The target is D-ribose pyranase from Geobacillus kaustophilus.

Target sequence: MKKSGILNKELNTLLASLGHTDTIVIADCGLPIPNEQARIDLSLVKGFPPFLSVLDAVVDELEIEAIVLAEEIKDQNPDLYESIRARMGGVPVQFVPHEQFKAMTKQAKAVIRTGEATPYANIILRSGVSFSSKDF

Starting minibinder sequence: GIPLTEMSDEEIQELARFTKDFAVKQYGFPEEGLEEEIRQALLRRRAAGMTVSMQTWKNKNGNFMLFLAFRN

Here is the predicted structure of the unmutated complex.
């Protein structure tokens, strides 16, 4: 089997193409994705890859100014919610009902589908500006 | 990406085994039946005419991660 690096190139190309305020979605295995919307489908089998593993890869490469989560995650998947907050630090969070969340995903530049099978494991990430140490 | 239709059954089996080993070691998935489950998932995607790409990287905790990305 050849190790190609093609996923990194596709993901890095997507992330590099994001302008300030563009959004992407990291989705569980069940989130509906419109046919016309760009997607990076990482789902293979139930649970693989986990949502947090994909989130970690993305946040290493993207400055994030805000996120959106479904309101339902707080009660229905509190451990995942806490893990997301630990990774996001002080990044502002907007909570919306899941039906509104699904409507908002239509505005995203792409959806990254994971194998995550726990409920409401979806996040909209809004791209921010890079900070530079030269600015301080 | 590699069209899955260009992969032999043996290559599909090898990819399934490699991915299963990774999932067991890194994510603690139960090993029983997992290679066959992954093989069947790859065969379904081959039947759909999809391409696959593979990537590993090291996350911030020092663990290697693997994704298989699929595209029509």
């Amino acid at each position: 089997m050849k190790k190609s690096g093609i996923l990194n190139k596709e993901l890095n190309t997507l992330l590099a193409s994001l302008g300030h305020t563009d959004t992407i979605v990291i989705a569980d295995c069940g989130l509906p994705i419109p046919n016309e919307q760009a997607r990076i489908d990482l789902s293979l089998v139930k649970g693989f890859p986990p949502f947090l593993s994909v989130l970690d890869a993305v946040v290493d490469e993207l400055e994030i100014e805000a996120i959106v989560l479904a309101e339902e995650i707080k009660d229905q998947n509190p451990d995942l919610y806490e893990s997301i907050r630990a990774r996001m630090g002080g990044v502002p969070v907007q909570f919306v009902p899941h039906e509104q969340f699904k409507a908002m995903t239509k505005q995203a530049k792409a959806v990254i589908r994971t194998g995550e099978a726990t409920p409401y494991a979806n996040i909209i990430l809004r791209s921010g500006v890079s900070f530079s140490s030269k600015d301080f | 990406g590699i069209p899955l239709t260009e992969m032999s059954d043996e290559e599909i089996q090898e990819l399934a085994r490699f991915t299963k080993d990774f999932a067991v070691k890194q994510y603690g998935f139960p090993e029983e039946g997992l290679e066959e489950e992954i093989r069947q998932a790859l065969l379904r995607r081959r039947a759909a005419g999809m391409t696959v790409s593979m990537q590993t990287w090291k996350n911030k905790n020092g663990n290697f991660m693997l994704f298989l990305a699929f595209r029509n």

All structures and binding effects here are computed rather than measured, so they may be mistaken.

## Round 1: p.Leu15Val

Introducing p.Leu15Val into the binder increases its predicted affinity for the target. Position 15, in the first helix, has no lasting contact with the target as either leucine or the smaller valine. Elsewhere, binder Arg45 loses a salt bridge to target Asp41 and a hydrogen bond to target Ser43. The contacts do not explain the gain. The Val15 design becomes the baseline, on which the next replacement is made.

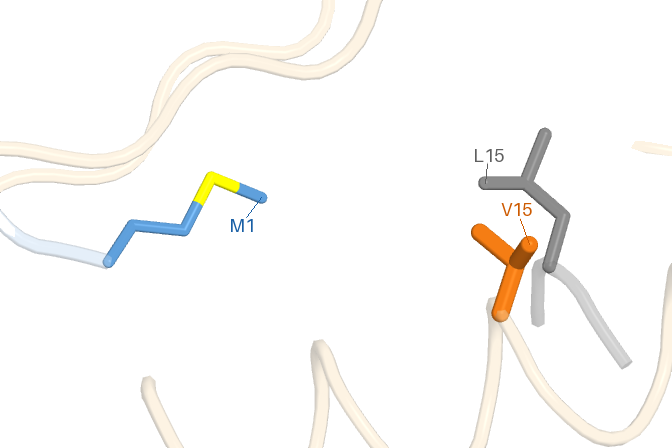
Binder p.Leu15Val, with the old side chain in gray, the new one in orange and target Met1 in blue. Here and below, any dashes link polar atoms that lie close in one sampled model; the text goes by what most predictions agree on, which may be fewer bonds.

## Round 2: p.Phe70Trp

What p.Phe70Trp does to predicted binding is weaken it. On the binder's second strand, Phe70 forms a backbone-to-backbone hydrogen bond with target Asp41 and rests against target Leu44. Tryptophan keeps both, adding packing against target Asp41 and a hydrogen bond to the target's Ser43 backbone. However, binder Ala41 and Leu42 lose touch with target Leu44, suggesting that the larger ring pushes the second helix away. Phe70 stays.

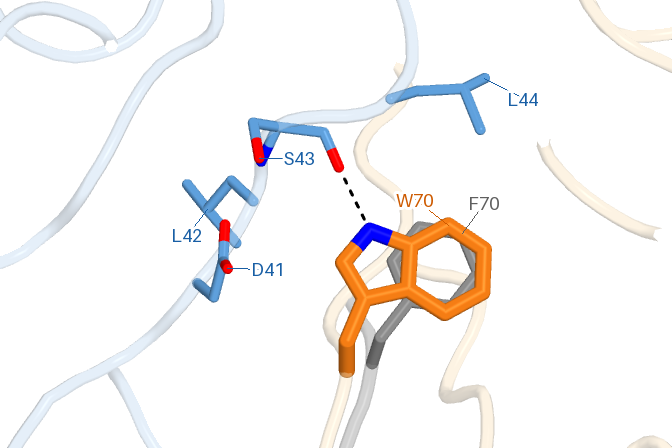
Binder p.Phe70Trp with target Asp41, Leu42, Ser43 and Leu44.

## Round 3: p.Ala41Leu

Against the target, p.Ala41Leu makes for a far worse predicted binder. Ala41, in the binder's second helix, sits against target Leu44. With leucine, the binder cannot be placed reliably on the target, so its new contacts are unknown. Possibly the gap has room for little more than a methyl group. The baseline keeps Ala41.

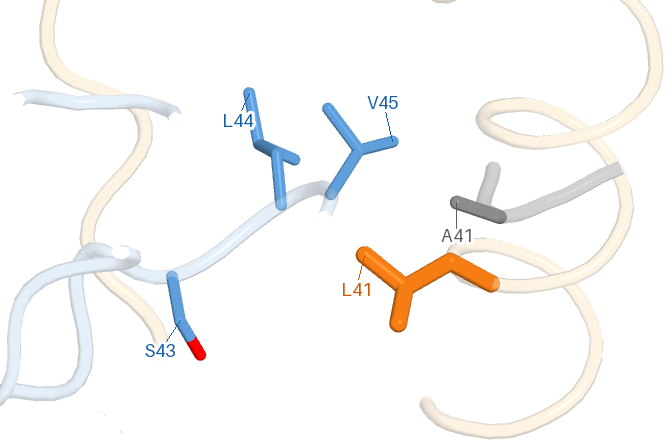
Binder p.Ala41Leu with target Ser43, Leu44 and Val45.

## Round 4: p.Gln55Leu/p.Phe70Tyr

Flagging p.Gln55Leu/p.Phe70Tyr, predicted to bind much more loosely than the baseline. Gln55, on the binder's first strand, lies against target Leu7 and Asn8 and hydrogen-bonds to their backbone. Leucine's side chain cannot make such bonds and touches only Asn8. Binder Tyr70 retains phenylalanine's contacts, while binder Phe22 loses target Phe48. The missing polar contacts may matter, but the effects of the two replacements cannot be separated. Neither is kept.

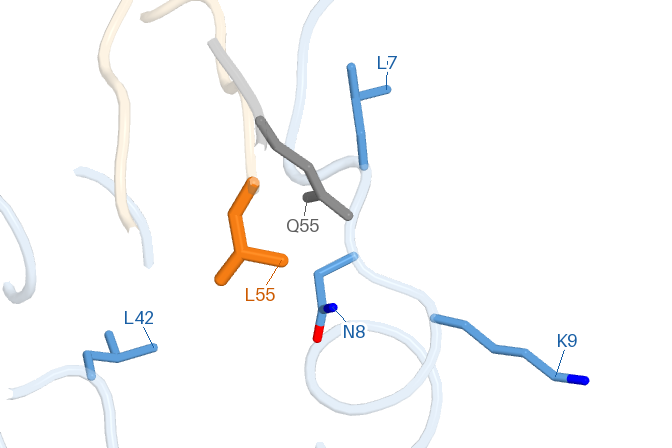
Binder p.Gln55Leu with target Leu7, Asn8, Lys9 and Leu42.

## Round 5: p.Arg45Lys/p.Gln55Thr

Introducing p.Arg45Lys/p.Gln55Thr increases the binder's computed affinity. In the second helix, Lys45 preserves arginine's hydrogen bond to the target's Ser43 backbone and adds packing against target Leu44. Binder Thr55 still touches target Leu7 and Asn8 without glutamine's hydrogen bonds, so those bonds appear dispensable here. Binder Met65 leaves target Ser53, and binder Arg71 leaves target Glu10. Neither replacement can be credited alone, and both enter the baseline.

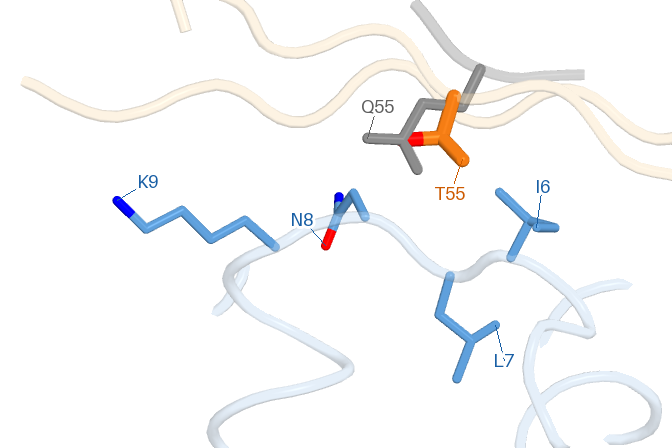
Binder p.Gln55Thr with target Ile6, Leu7, Asn8 and Lys9.

## Round 6: p.Phe67Leu

What p.Phe67Leu does to modelled binding is weaken it. From the binder's second strand, Phe67 spans a hydrophobic patch formed by target Leu42, Val54 and Ala57. Leucine reaches only target Leu42, and although binder Arg71 regains target Glu10, that does not compensate. The patch seems to need the breadth of the ring as well as its nonpolar character. Phe67 is retained.

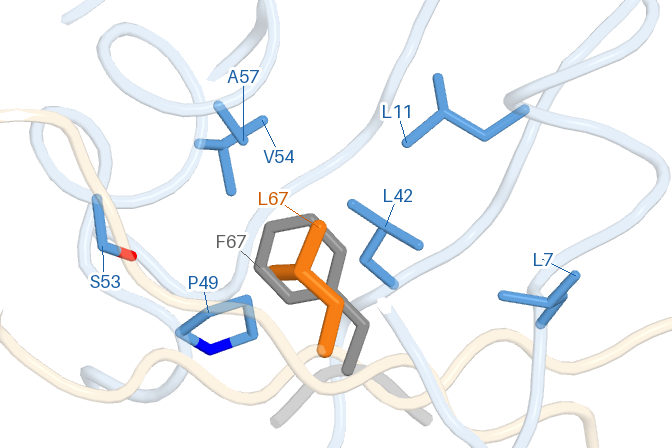
Binder p.Phe67Leu with target residues including Leu42, Val54 and Ala57.

## Round 7: p.Ile38Met

Against the target, p.Ile38Met makes for a better predicted binder. Ile38, in the binder's second helix, contacts target Leu44 and Val45. Methionine holds both and also reaches Phe48 in the same target loop. Its longer, unbranched side chain plausibly covers hydrophobic surface that isoleucine cannot get to. Met38 joins the baseline.

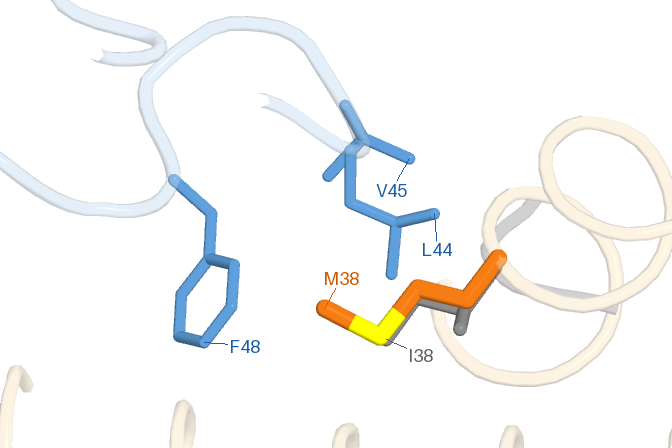
Binder p.Ile38Met with target Leu44, Val45 and Phe48.

## Round 8: p.Ala41Arg/p.Leu68Phe

Flagging p.Ala41Arg/p.Leu68Phe, expected to be much looser than the baseline. Binder Arg41 keeps alanine's contact with target Leu44, hydrogen-bonds to that residue's backbone and reaches target Val45. On the second strand, binder Leu68 only grazes the target, whereas Phe68 presses against target Leu44 and Phe48.

Meanwhile, binder Lys45 loses its hold on target Ser43 and Leu44, and binder Phe67 trades target Leu11 for Pro49. Crowding around target Leu44 would agree with round 3, though either replacement could be responsible. Both are dropped.

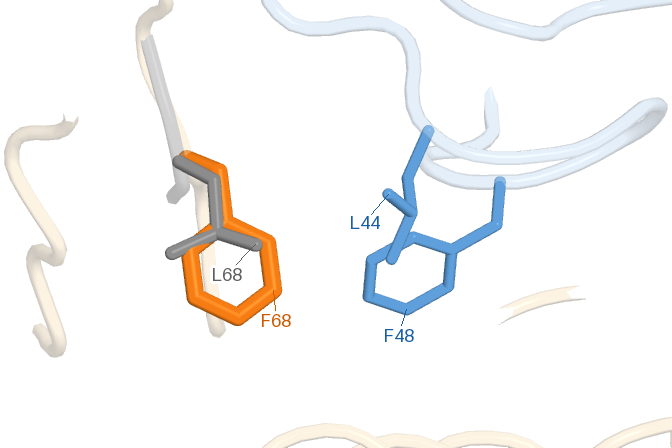
Binder p.Leu68Phe with target Leu44 and Phe48.

## Round 9: p.Met7Gln

Introducing p.Met7Gln into the binder leaves its predicted affinity about the same. Position 7 lies in a loop ahead of the first helix, and neither methionine nor the more polar glutamine stays in contact with the target, which fits the neutral outcome. The baseline keeps Met7.

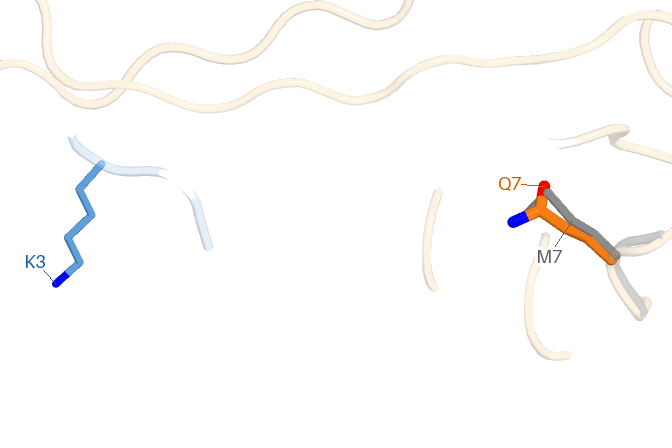
Binder p.Met7Gln with target Lys3.

## Round 10: p.Met54Lys

What p.Met54Lys does to computed binding is weaken it. Neither side chain at this first-strand position engages the target steadily. Elsewhere, binder Phe67 exchanges target Leu11 for Pro49, and binder Phe70 loses target Ser43. The new charge may disturb how the binder's strands sit, but no direct contact accounts for the result. Met54 stays.

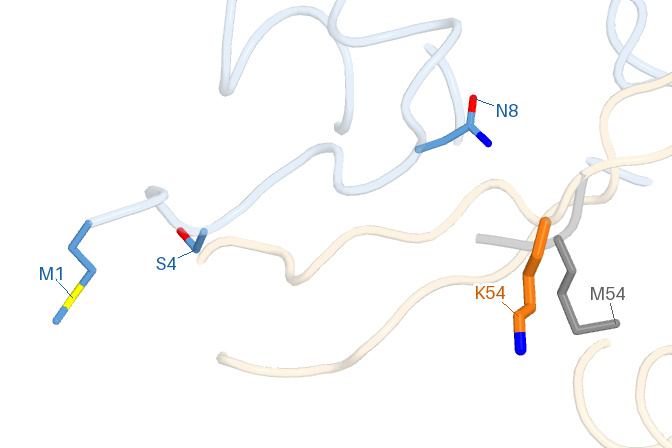
Binder p.Met54Lys with target Met1, Ser4 and Asn8.

## Round 11: p.Phe70Ala

Against the target, p.Phe70Ala makes for a far worse predicted binder. In the current baseline, Phe70 lies across target Asp41, Ser43 and Leu44. Alanine merely brushes Asp41, and even the backbone hydrogen bond disappears, suggesting that the ring helps hold the strand in place.

Binder Lys45 also loses target Leu44, binder Thr55 loses target Asn8, and the salt bridge from binder Lys60 to target Asp60 breaks. New packing by binder Trp57, Met65 and Leu66 does not make up for this. Phe70 remains.

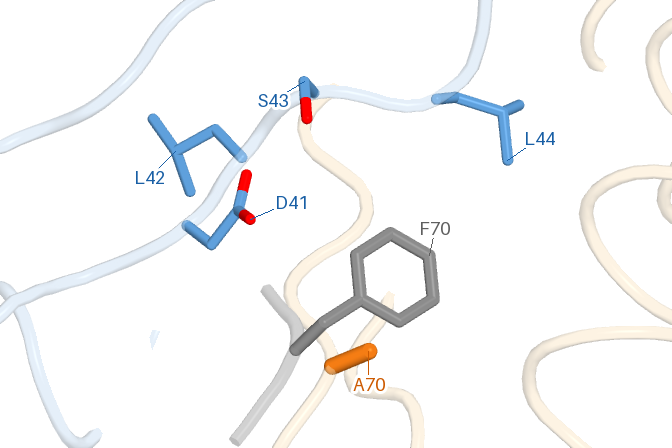
Binder p.Phe70Ala with target Asp41, Leu42, Ser43 and Leu44.

## Round 12: p.Thr19Ile

Flagging p.Thr19Ile, modelled as much looser than the baseline. Thr19, in the binder's first helix, touches target Phe48, and isoleucine adds target Leu44. Binder Met65 and Phe67 gain packing too. Yet binder Lys45 loses its hydrogen bond to target Ser43, binder Trp57 leaves target Leu7, and the salt bridge to target Asp60 is gone. The extra bulk may shift the binder at the expense of these contacts. Thr19 is kept.

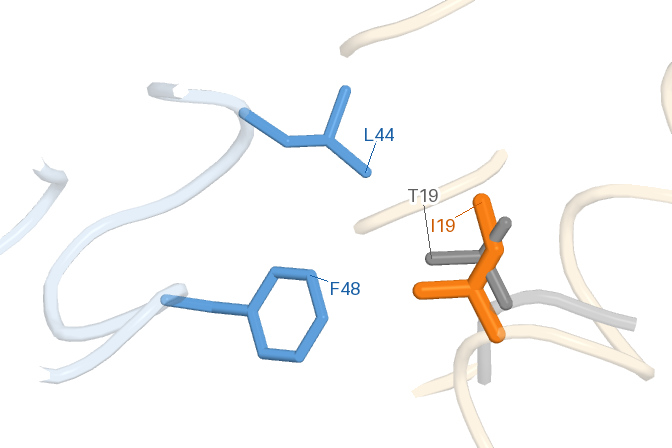
Binder p.Thr19Ile with target Leu44 and Phe48.

## Round 13: p.Ala23Met/p.Trp57Tyr

Introducing p.Ala23Met/p.Trp57Tyr greatly decreases the binder's predicted affinity. In the first helix, Met23 adds target Val45 to alanine's contact with target Phe48. On the first strand, where Trp57 touches only target Leu7, Tyr57 also meets target Gly5, Ala57 and Asp60 and hydrogen-bonds to target Asp60 and Glu61.

Despite these and other gains, binder Phe22 and Phe29 lose target Phe48, and binder Tyr27 stops packing against target Ser53. Methionine may be forcing these aromatic neighbours off the target, although this round does not isolate it. Neither replacement is carried forward.

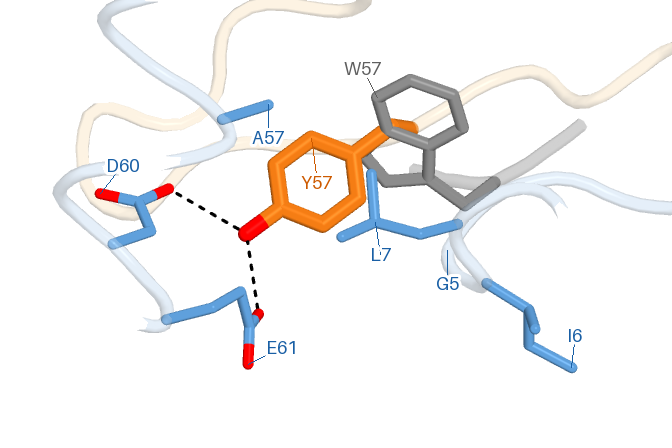
Binder p.Trp57Tyr with target Gly5, Ile6, Leu7, Ala57, Asp60 and Glu61.

## Round 14: p.Ala23Trp

What p.Ala23Trp does to predicted binding is weaken it sharply. Whereas binder Ala23 tucks against target Phe48, tryptophan lies on target Pro49, Pro50 and Ser53. Binder Phe22 and Tyr27 both lose target Phe48, and Tyr27 also loses target Pro50, while binder Met65 and Phe67 pick up contacts. As with methionine, a large residue here appears to disrupt the aromatic pocket around target Phe48. Ala23 stays.

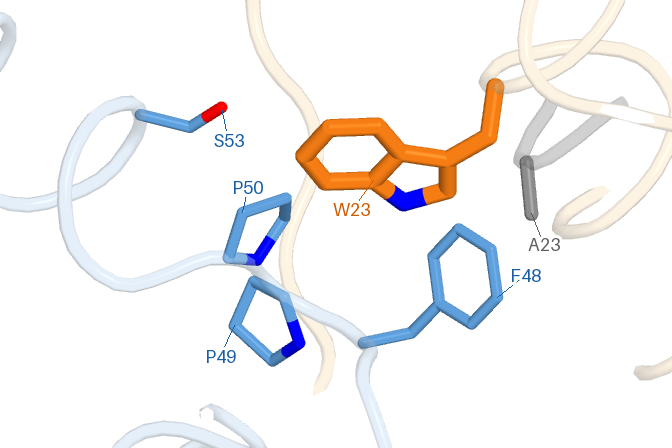
Binder p.Ala23Trp with target Phe48, Pro49, Pro50 and Ser53.

## Round 15: p.Met38Val

Against the target, p.Met38Val is predicted to make for a far worse binder. Valine keeps target Leu44 and Val45 but falls short of target Phe48, while binder Phe67 gains target Pro49. Both valine and isoleucine miss Phe48 and fare worse than methionine, which supports the inference that reach matters at this position. The baseline retains Met38.

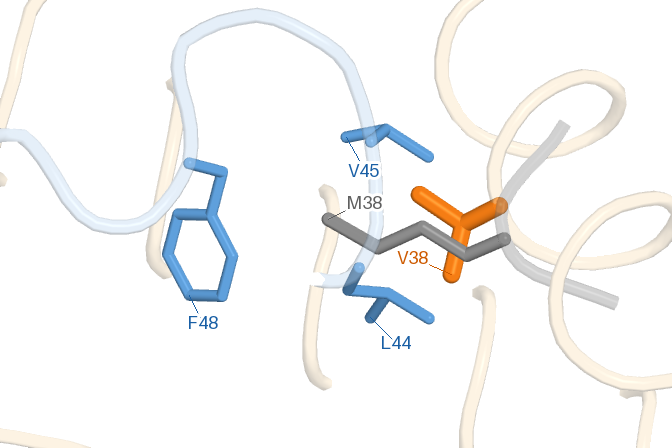
Binder p.Met38Val with target Leu44, Val45 and Phe48.

## Round 16: p.Phe29Asn/p.Met54Leu

Flagging p.Phe29Asn/p.Met54Leu, computed to be much looser than the baseline. Phe29, in the loop between the binder's helices, covers target Gly47 and Phe48, while the small, polar asparagine keeps no stable contact. Binder Leu54 only skims target Ile6 and Leu7, where methionine has no steady contact. Among other shifts, binder Trp57 moves from target Leu7 to Asp60, and binder Phe67 from target Leu11 to Pro49. Losing the ring is the more apparent explanation, but it is not tested alone. Both replacements are discarded.

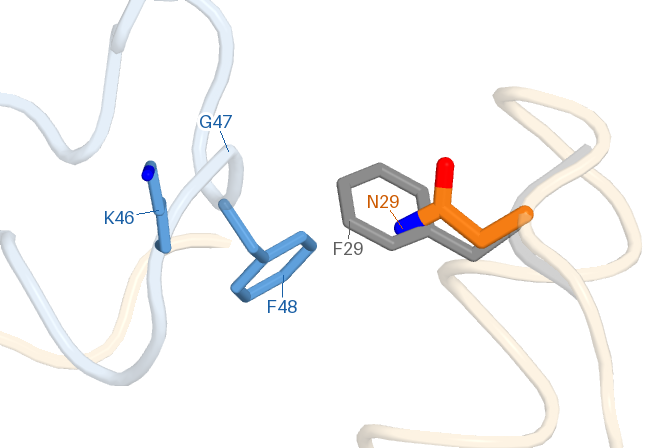
Binder p.Phe29Asn with target Lys46, Gly47 and Phe48.

## The resulting design

The best design is the baseline set in round 7, carrying p.Leu15Val/p.Ile38Met/p.Arg45Lys/p.Gln55Thr. It is predicted to bind far better than the starting design, and its interface is modelled with confidence.

Final sequence: GIPLTEMSDEEIQEVARFTKDFAVKQYGFPEEGLEEEMRQALLRKRAAGMTVSMTTWKNKNGNFMLFLAFRN

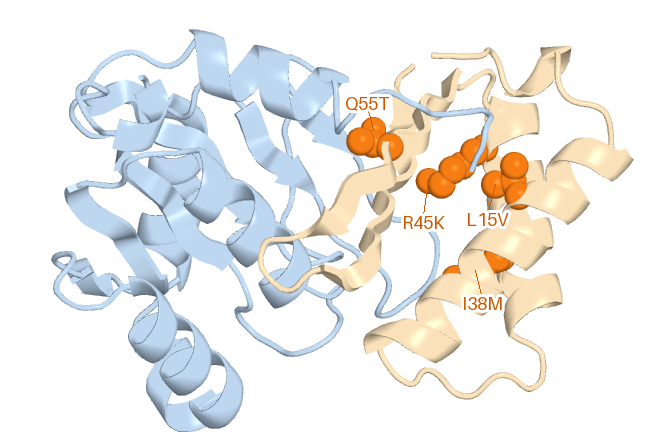
The whole final complex, with the target in pale blue, the binder in pale orange and the side chains that differ from the start as orange spheres.

The predictions favor a close hydrophobic fit around target Leu44 and Phe48. Target Phe48 is enclosed by the binder's aromatic Phe22, Tyr27 and Phe29, its small Thr19 and Ala23, and its long, flexible Met38. Target Leu44 meets binder Met38, Ala41, Leu42, Lys45 and Phe70, with alanine preferred at position 41.

On the binder's strands, they favor phenylalanine at 67 to span target Leu11, Leu42, Val54 and Ala57, and at 70 to support backbone pairing with target Asp41. Binder Thr55, against target Ile6 to Asn8, is favored together with Lys45, which hydrogen-bonds to the target's Ser43 backbone. Binder Val15 helps for reasons the contacts do not reveal.

The predictions argue against added bulk at binder positions 19, 23 and 41, shorter side chains at 38 and 67, alanine or tryptophan at 70, and lysine at 54. A larger side chain is favored where it extends the hydrophobic fit without costing its neighbours their contacts.